# Side-chain chemistry at the interface of a minibinder and a MarR regulator

The site on this MarR family transcriptional regulator from Enterobacteriaceae posed a problem of mixed chemistry. Its largely helical surface interleaved aliphatic and aromatic side chains with charged residues and exposed loop backbone. A binder had to cover the nonpolar parts without burying polar groups that lacked a partner.

Target sequence: MLDKLGLTYPQYLVMITLWNQDGRTVKELGGILFLESSTLTPLLKRLESAGLITRTRNPKDEREVLIHLTEKGDTLKIEASNITRCIVDTLGMDADAVADIKSSVDKIRDRLHRAQRPDN

Starting design, a 65-residue minibinder of three helices: MPSKKEEAVAVMINFAYEEGILDDDILRFFVRLAEEIDDEEVERIKSKDSKDKGEFFSKLLDLFQ

Backbone model:
Amino acid sequence: MLDKLGLTYPQYLVMITLWNQDGRTVKELGGILFLESSTLTPLLKRLESAGLITRTRNPKDEREVLIHLTEKGDTLKIEASNITRCIVDTLGMDADAVADIKSSVDKIRDRLHRAQRPDN
Amino acid sequence: MPSKKEEAVAVMINFAYEEGILDDDILRFFVRLAEEIDDEEVERIKSKDSKDKGEFFSKLLDLFQ
Repeated sequence: MLDKLGLTYPQYLVMITLWNQDGRTVKELGGILFLESSTLTPLLKRLESAGLITRTRNPKDEREVLIHLTEKGDTLKIEASNITRCIVDTLGMDADAVADIKSSVDKIRDRLHRAQRPDN
Repeated sequence: MPSKKEEAVAVMINFAYEEGILDDDILRFFVRLAEEIDDEEVERIKSKDSKDKGEFFSKLLDLFQ
């Protein structure tokens, strides 16, 4: 998948985070992806140079940098979805197997939500 | 070049996104998974034999060989 998208793994993580919710701060991306600003800044510059994102200062708070998808960056999610469907089909998984995996991910999410309370 | 593990984790993340079940907590889980699993832990996951979770991840790892 990553090869066909032309993305490194960290670049993909930034993109999928934005596809899920656009307009995130650099702080939010770092907190989700466990990345320091010293790692994130060069990565975001490369994505911006590729025309996939923009970096702007928050008009409400100039200390914050907001990350938005470009049209090119947003459209790339369609190719990612097509590749993912192809891979899942290649694994020979039927609808019941897919539903079982979705249920397993839901259980993981529920456990993570309960564990987050002492987080912070 | 992405590792086999990184490709497999990316596919799992994108699958969760497409099914509408991806959130920040699931993302953190998969990011931690990719960083904390070494070759020994991969073998332990396969041997523990969870049909649901281990099988999907193992199939993805094998696909990217």

Nothing was measured: the structures were predicted, and every statement about binding was inferred from them. Each candidate was made by mutating the running best and was compared with it.

## Contacts with the target's Phe34 loop and C-terminal helix

The first candidate, A16L/E35R, was expected to be a stronger binder than the starting design and became the running best. In the binder's first helix, Ala16 had made no consistent contact, whereas leucine reached target Val105. In the second helix, Glu35 had only grazed target Leu33, whereas arginine lay against target Phe34 and hydrogen bonded to the backbone of both residues. Binder Phe15 also gained target Val88, while binder Ile13 lost target Tyr12. Added nonpolar burial and a donor suited to backbone carbonyls were both plausible benefits, but neither mutation was tested alone.

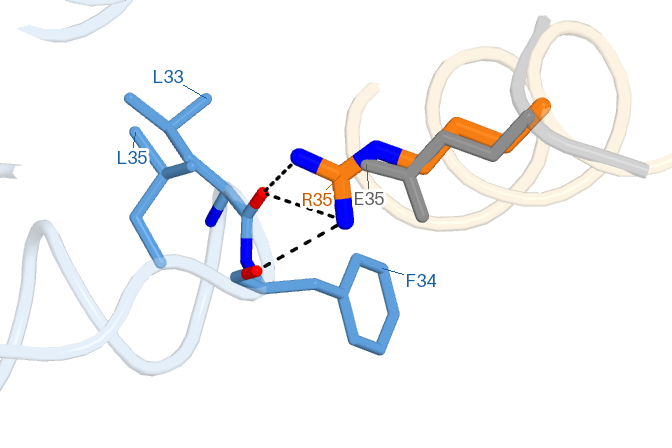
E35R beside target Leu33, Phe34 and Leu35, with the old side chain in gray, the new one in orange and target residues in blue. In every panel, a dashed line is a polar contact in that particular model; a bond that most other predictions lack is treated as absent in the text.

With E7G/I26H, the design was expected to be a much weaker binder, and the pair was discarded. Binder Glu7, in the first helix, had hydrogen bonded to the backbone of target Met1 and touched Leu2, albeit near the like-charged Asp3. Binder Ile26, in the second helix, had rested against target Val105, Ile108 and Arg109. Neither replacement held a steady contact, and nearby first-helix residues lost target Met1, Leu2 and Tyr9. Removing a backbone hydrogen bond or placing polar histidine at a largely aliphatic patch could each have contributed.

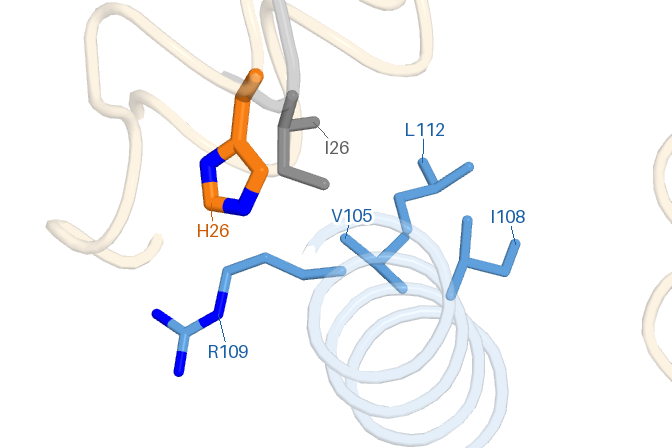
I26H with target Val105, Ile108, Arg109 and Leu112.

I21L left the expected binding unchanged and was not kept. In the loop after the binder's first helix, leucine matched isoleucine in contacting target Lys102 and Val105, and the backbone hydrogen bond to target Arg109 persisted. The position apparently accepted either branching pattern.

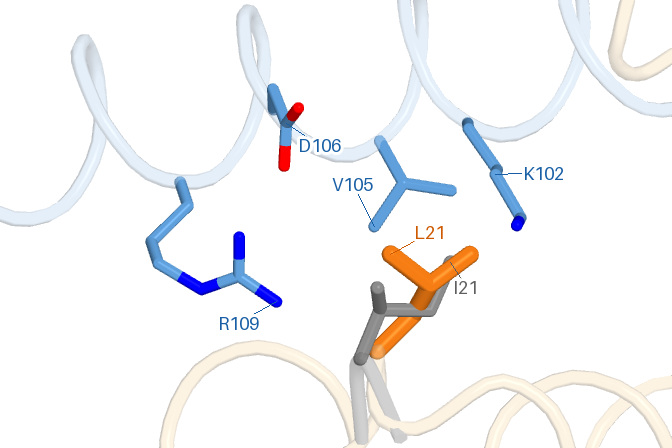
I21L with target Lys102, Val105, Asp106 and Arg109.

The F56N candidate was expected to be a weaker binder and was dropped. From the binder's third helix, Phe56 had nestled among target Val88, Leu91, Met93 and Ile101, but asparagine only brushed target Ser104. Binder Lys59 and Leu60 also lost target Leu91. A small amide probably could not fill the hydrophobic space that the ring had occupied.

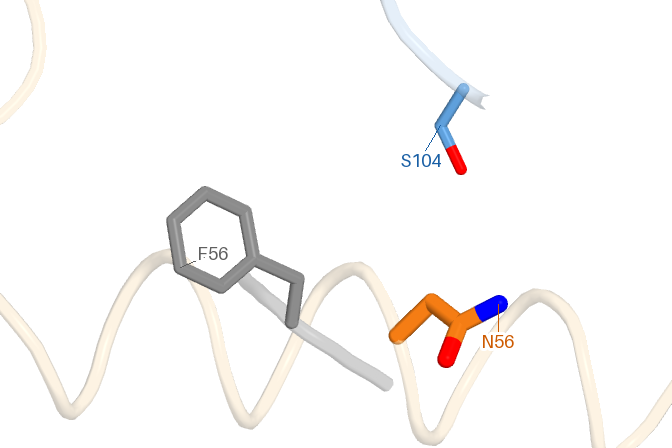
F56N near target Ser104, with the old binder laid onto the new pose.

## The faces of the first and second helices

N14Q was expected to be neither a stronger nor a weaker binder and was set aside. Asn14, in the binder's first helix, had contacted target Met1, Tyr12, Ala80 and Thr84, hydrogen bonding to Tyr12 and Thr84. The longer glutamine kept the hydrogen bonding to Tyr12 but lost the packing against that ring and the bond to Thr84, so these seemed dispensable in this setting.

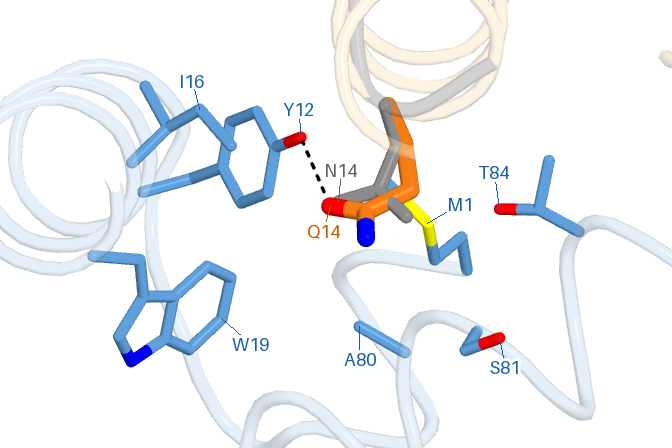
N14Q with target residues including Met1, Tyr12, Ala80 and Thr84.

Y17F made no appreciable difference to the expected binding, and tyrosine stayed. Either ring at this first-helix position lay against target Ile16 and Trp19, suggesting that the aromatic surface mattered more than the hydroxyl.

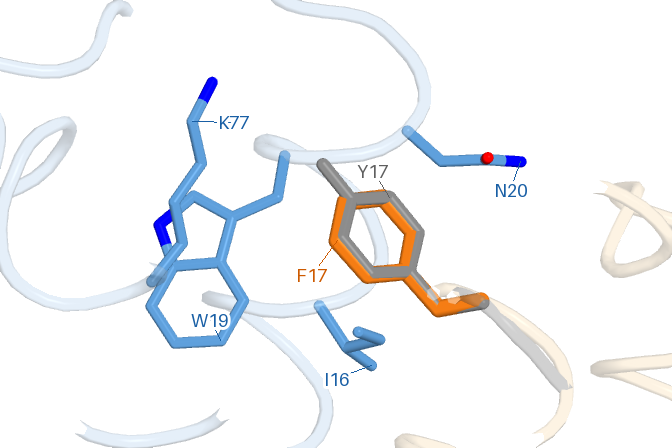
Y17F with target Ile16, Trp19, Asn20 and Lys77.

V31Q gave what was expected to be a weaker binder, so it was not carried forward. Val31, in the binder's second helix, had sat against target Leu13, Leu33 and Phe34. Glutamine retained Leu13 and hydrogen bonded to the Leu33 backbone, but gave up the packing with Leu33 and Phe34. Some contacts also shifted along the first helix. The new hydrogen bond probably did not repay the cost of putting an amide in a nonpolar cluster.

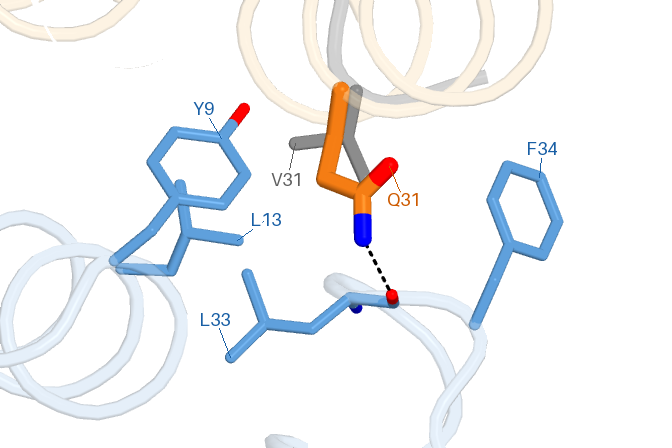
V31Q with target Tyr9, Leu13, Leu33 and Phe34.

## Acidic and aliphatic positions across the interface

D52L was expected to bind about as well as the running best and was not adopted. In the binder's third helix, Asp52 had lain against the like-charged target Asp100, while leucine contacted target Ile101 instead. Trading an apparent repulsion for a nonpolar contact looked favorable, and the contacts did not explain why it brought no gain.

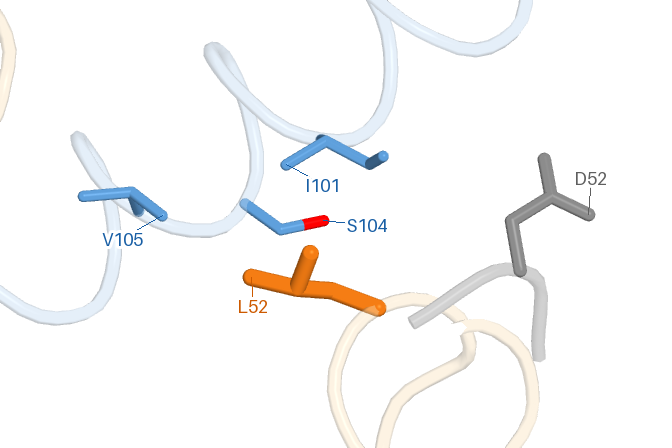
D52L with target Ile101, Ser104 and Val105, the old binder laid onto the new pose.

For D23G, expected binding was again level, and aspartate was retained. This binder loop residue had formed a salt bridge with target Arg109, whereas glycine only skimmed Arg109 and Asn20. Binder Leu22 also lost its backbone hydrogen bond to target Asn20. However, binder Asp25 took over the salt bridge, which may have compensated.

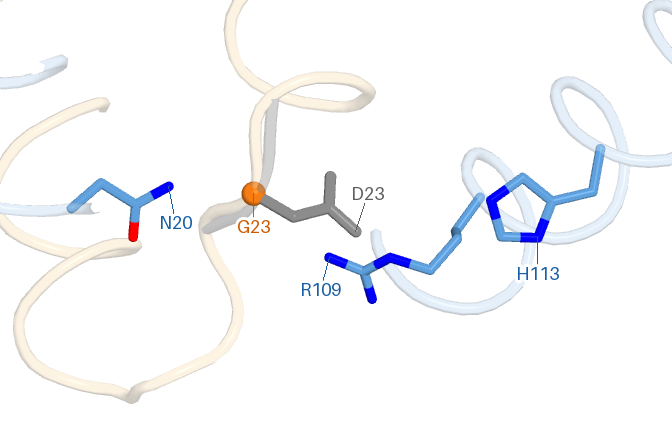
D23G with target Asn20, Arg109 and His113.

V11I was expected to be an equivalent binder and was passed over. Like valine, isoleucine in the first helix touched target Met1 and Ile87, so its extra carbon found no new partner. Elsewhere, binder Lys59 lost target Leu91.

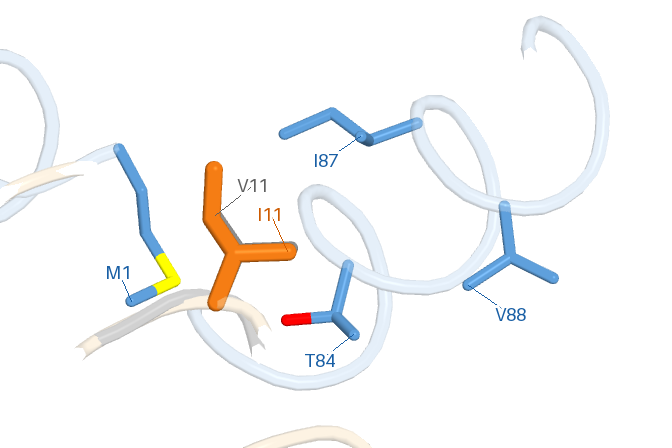
V11I with target Met1, Thr84, Ile87 and Val88.

The pair Y17F/E18D did not move the expected binding, and neither mutation was kept. In the binder's first helix, Phe17 preserved the contacts with target Ile16 and Trp19 and added Asn20. Asp18 touched and hydrogen bonded to target Ser81 as glutamate had, so the shorter acid evidently still reached.

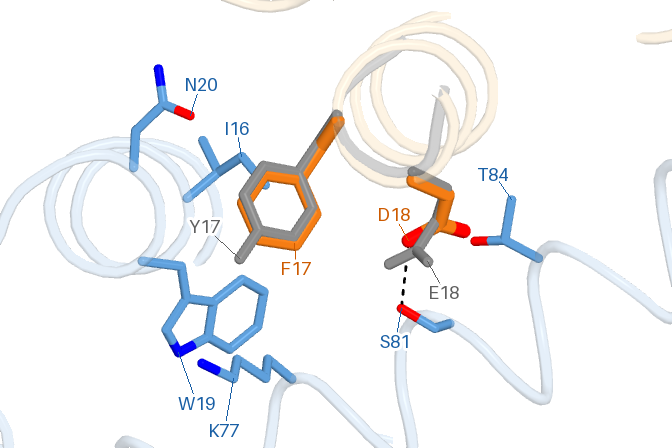
Y17F/E18D with target residues including Ile16, Trp19, Asn20 and Ser81.

V31L was expected to be a comparable binder, and valine remained. Leucine kept the contacts with target Leu13, Leu33 and Phe34, although binder Leu16 lost target Val105 and binder Leu27 lost target Ile16 and Thr17. Taken with V31Q, this suggested that nonpolar character mattered more here than exact size.

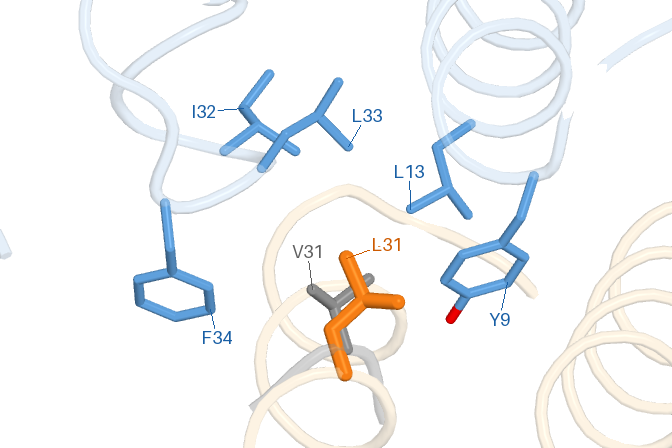
V31L with target residues including Leu13, Leu33 and Phe34.

## The third helix and the polar margins

K53V was expected to be a stronger binder and became the running best. In the binder's third helix, Lys53 had been only loosely in touch with target Ile101 and Ser104. Valine's contacts were also faint, though they extended to target Val105 and Ile108. The clearer change was at binder Ile45, which now settled against target Ile108, Arg111 and Leu112. Removing a long, charged side chain may have let the third helix lie closer to this largely nonpolar face.

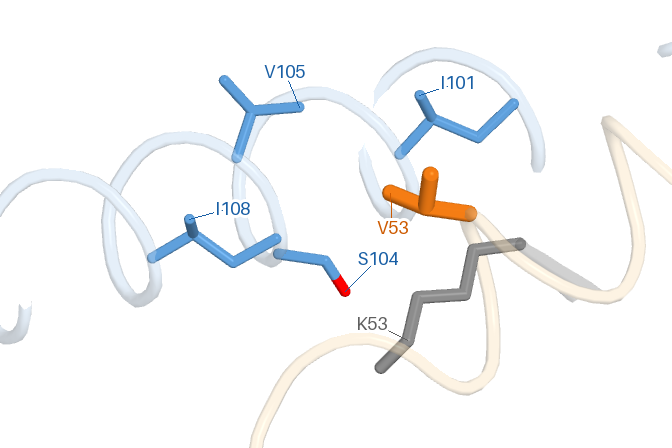
K53V with target Ile101, Ser104, Val105 and Ile108.

On this new background, E18D alone was expected to bind much the same and was not retained. Aspartate again reproduced glutamate's contact and hydrogen bond with target Ser81, while binder Leu63 lost target Thr90. The length of the acid seemed to matter little.

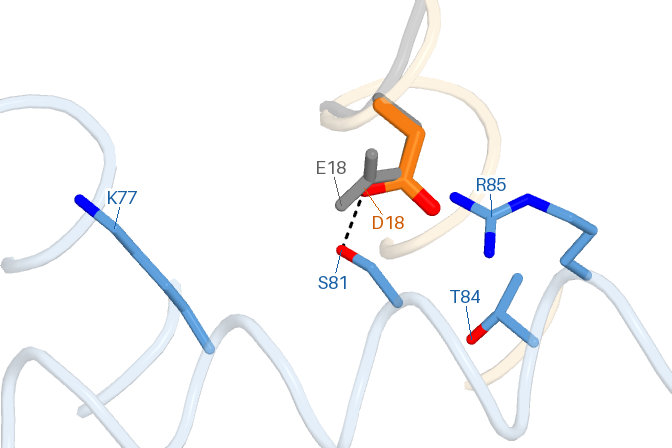
E18D with target Lys77, Ser81, Thr84 and Arg85.

The R32K candidate was expected to be a stronger binder, and it replaced the running best. Arginine and lysine at this second-helix position both lay against target Phe34 and carried the same charge. The contacts offered no explanation for the gain.

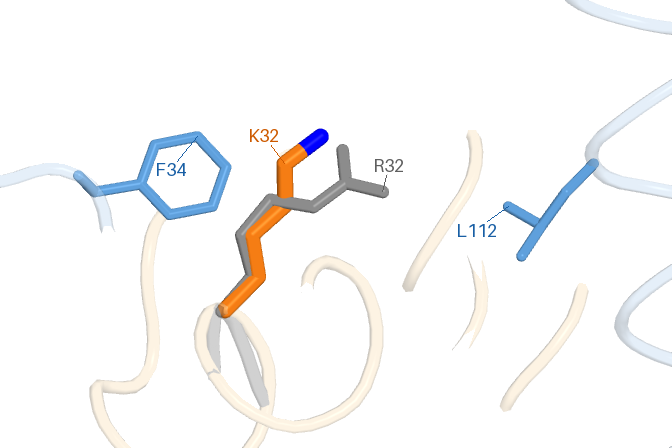
R32K with target Phe34 and Leu112.

## The first helix and the adjoining loop

Applied to the running best that now held Lys32, Y17F/E18D was expected to be an equally good binder and was left out. Binder Phe17 matched tyrosine against target Ile16, Trp19 and Asn20, and binder Asp18 kept the hydrogen bond to target Ser81. Each apparently supplied the same working group as the residue it replaced.

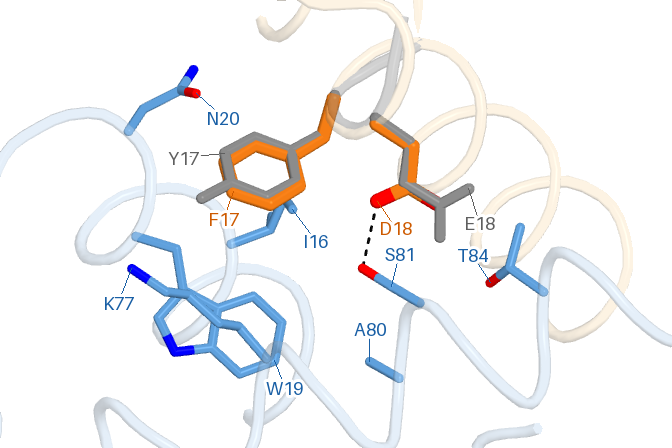
Y17F/E18D with target residues including Ile16, Trp19, Asn20 and Ser81.

N14Q, on the same background, produced no clear change in expected binding and was not taken up. As before, glutamine stayed in contact with target Met1, Ala80 and Thr84 and hydrogen bonded to Tyr12, while losing asparagine's packing with Tyr12 and its bond to Thr84.

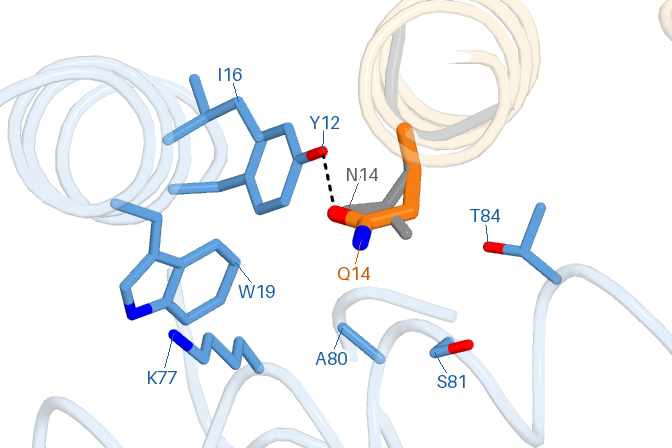
N14Q with target residues including Tyr12, Ala80 and Thr84.

Combined as N14Q/Y17F, these mutations were expected to make a much weaker binder and were rejected. Local contacts resembled those seen separately: binder Gln14 lost the same interactions with target Tyr12 and Thr84, and binder Phe17 kept those of tyrosine. Farther away, binder Ile37, Glu41 and Ile45 lost target Phe34, Ala115 and Ile108, respectively. The binder may have shifted as a whole, but the local contacts did not account for so large a drop.

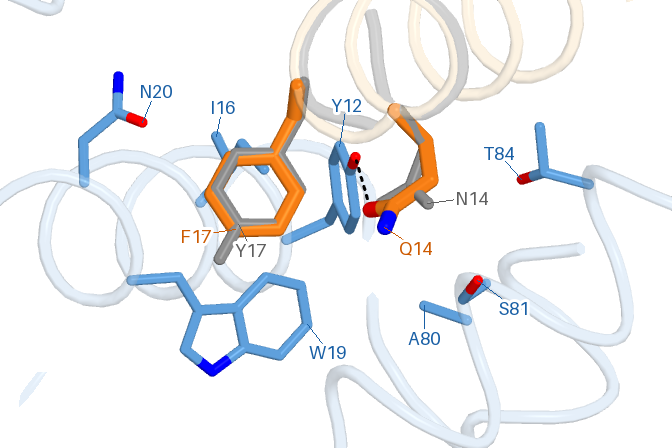
N14Q/Y17F with target residues including Tyr12, Ile16, Trp19 and Thr84.

A repeat of I21L was expected to be no stronger or weaker as a binder, and isoleucine stayed. Leucine again preserved the contacts with target Lys102 and Val105 and the backbone hydrogen bond to Arg109. Elsewhere, binder Phe15 gained target Ile101 and binder Arg35 gained packing with target Phe34, while binder Leu16 and Asp52 lost target Val105 and Ile101, respectively. These changes may have offset one another.

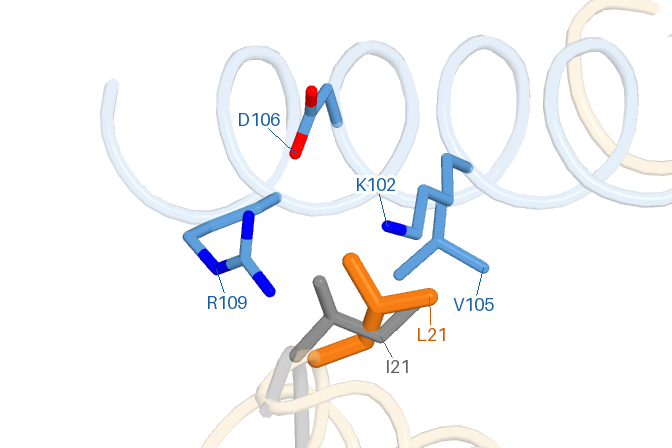
I21L with target Lys102, Val105, Asp106 and Arg109.

## The complete interface

The best design overall carried A16L/R32K/E35R/K53V. It was expected to be a much stronger binder than the starting design, and its interface was predicted with confidence.

Final design: MPSKKEEAVAVMINFLYEEGILDDDILRFFVKLAREIDDEEVERIKSKDSKDVGEFFSKLLDLFQ

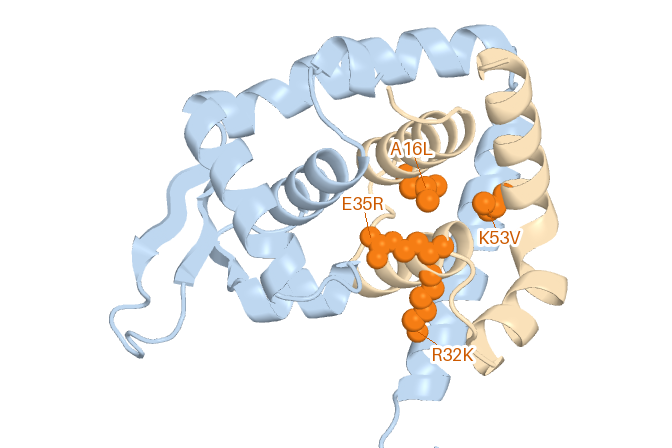
The whole final complex, with the target in pale blue, the binder in pale orange and side chains that differ from the start as orange spheres.

The predictions favored nonpolar side chains over the target's hydrophobic patches. These included a large ring at binder position 56, facing target Val88, Leu91, Met93 and Ile101, and valine or leucine at binder position 31, facing target Leu13, Leu33 and Phe34. Along the target's C-terminal helix, they favored valine over lysine at binder position 53, with binder Leu16, Ile26 and Ile45 covering the stretch from target Val105 to Leu112. At the target's Phe34 loop, the preferred arrangement had binder Lys32 against the ring and Arg35 bonding to the backbone. The support for Leu16, Arg35, Ile26 and the binder's Glu7, which bonded to the target's N-terminal backbone, came only from paired mutations.

The predictions allowed either aliphatic residue tried at binder positions 11 and 21, either aromatic at 17, either acid at 18 and either amide at 14. They disfavored polar amides at positions 31 and 56, the E7G/I26H pair, and N14Q together with Y17F, even though each of those last two mutations had been tolerated alone.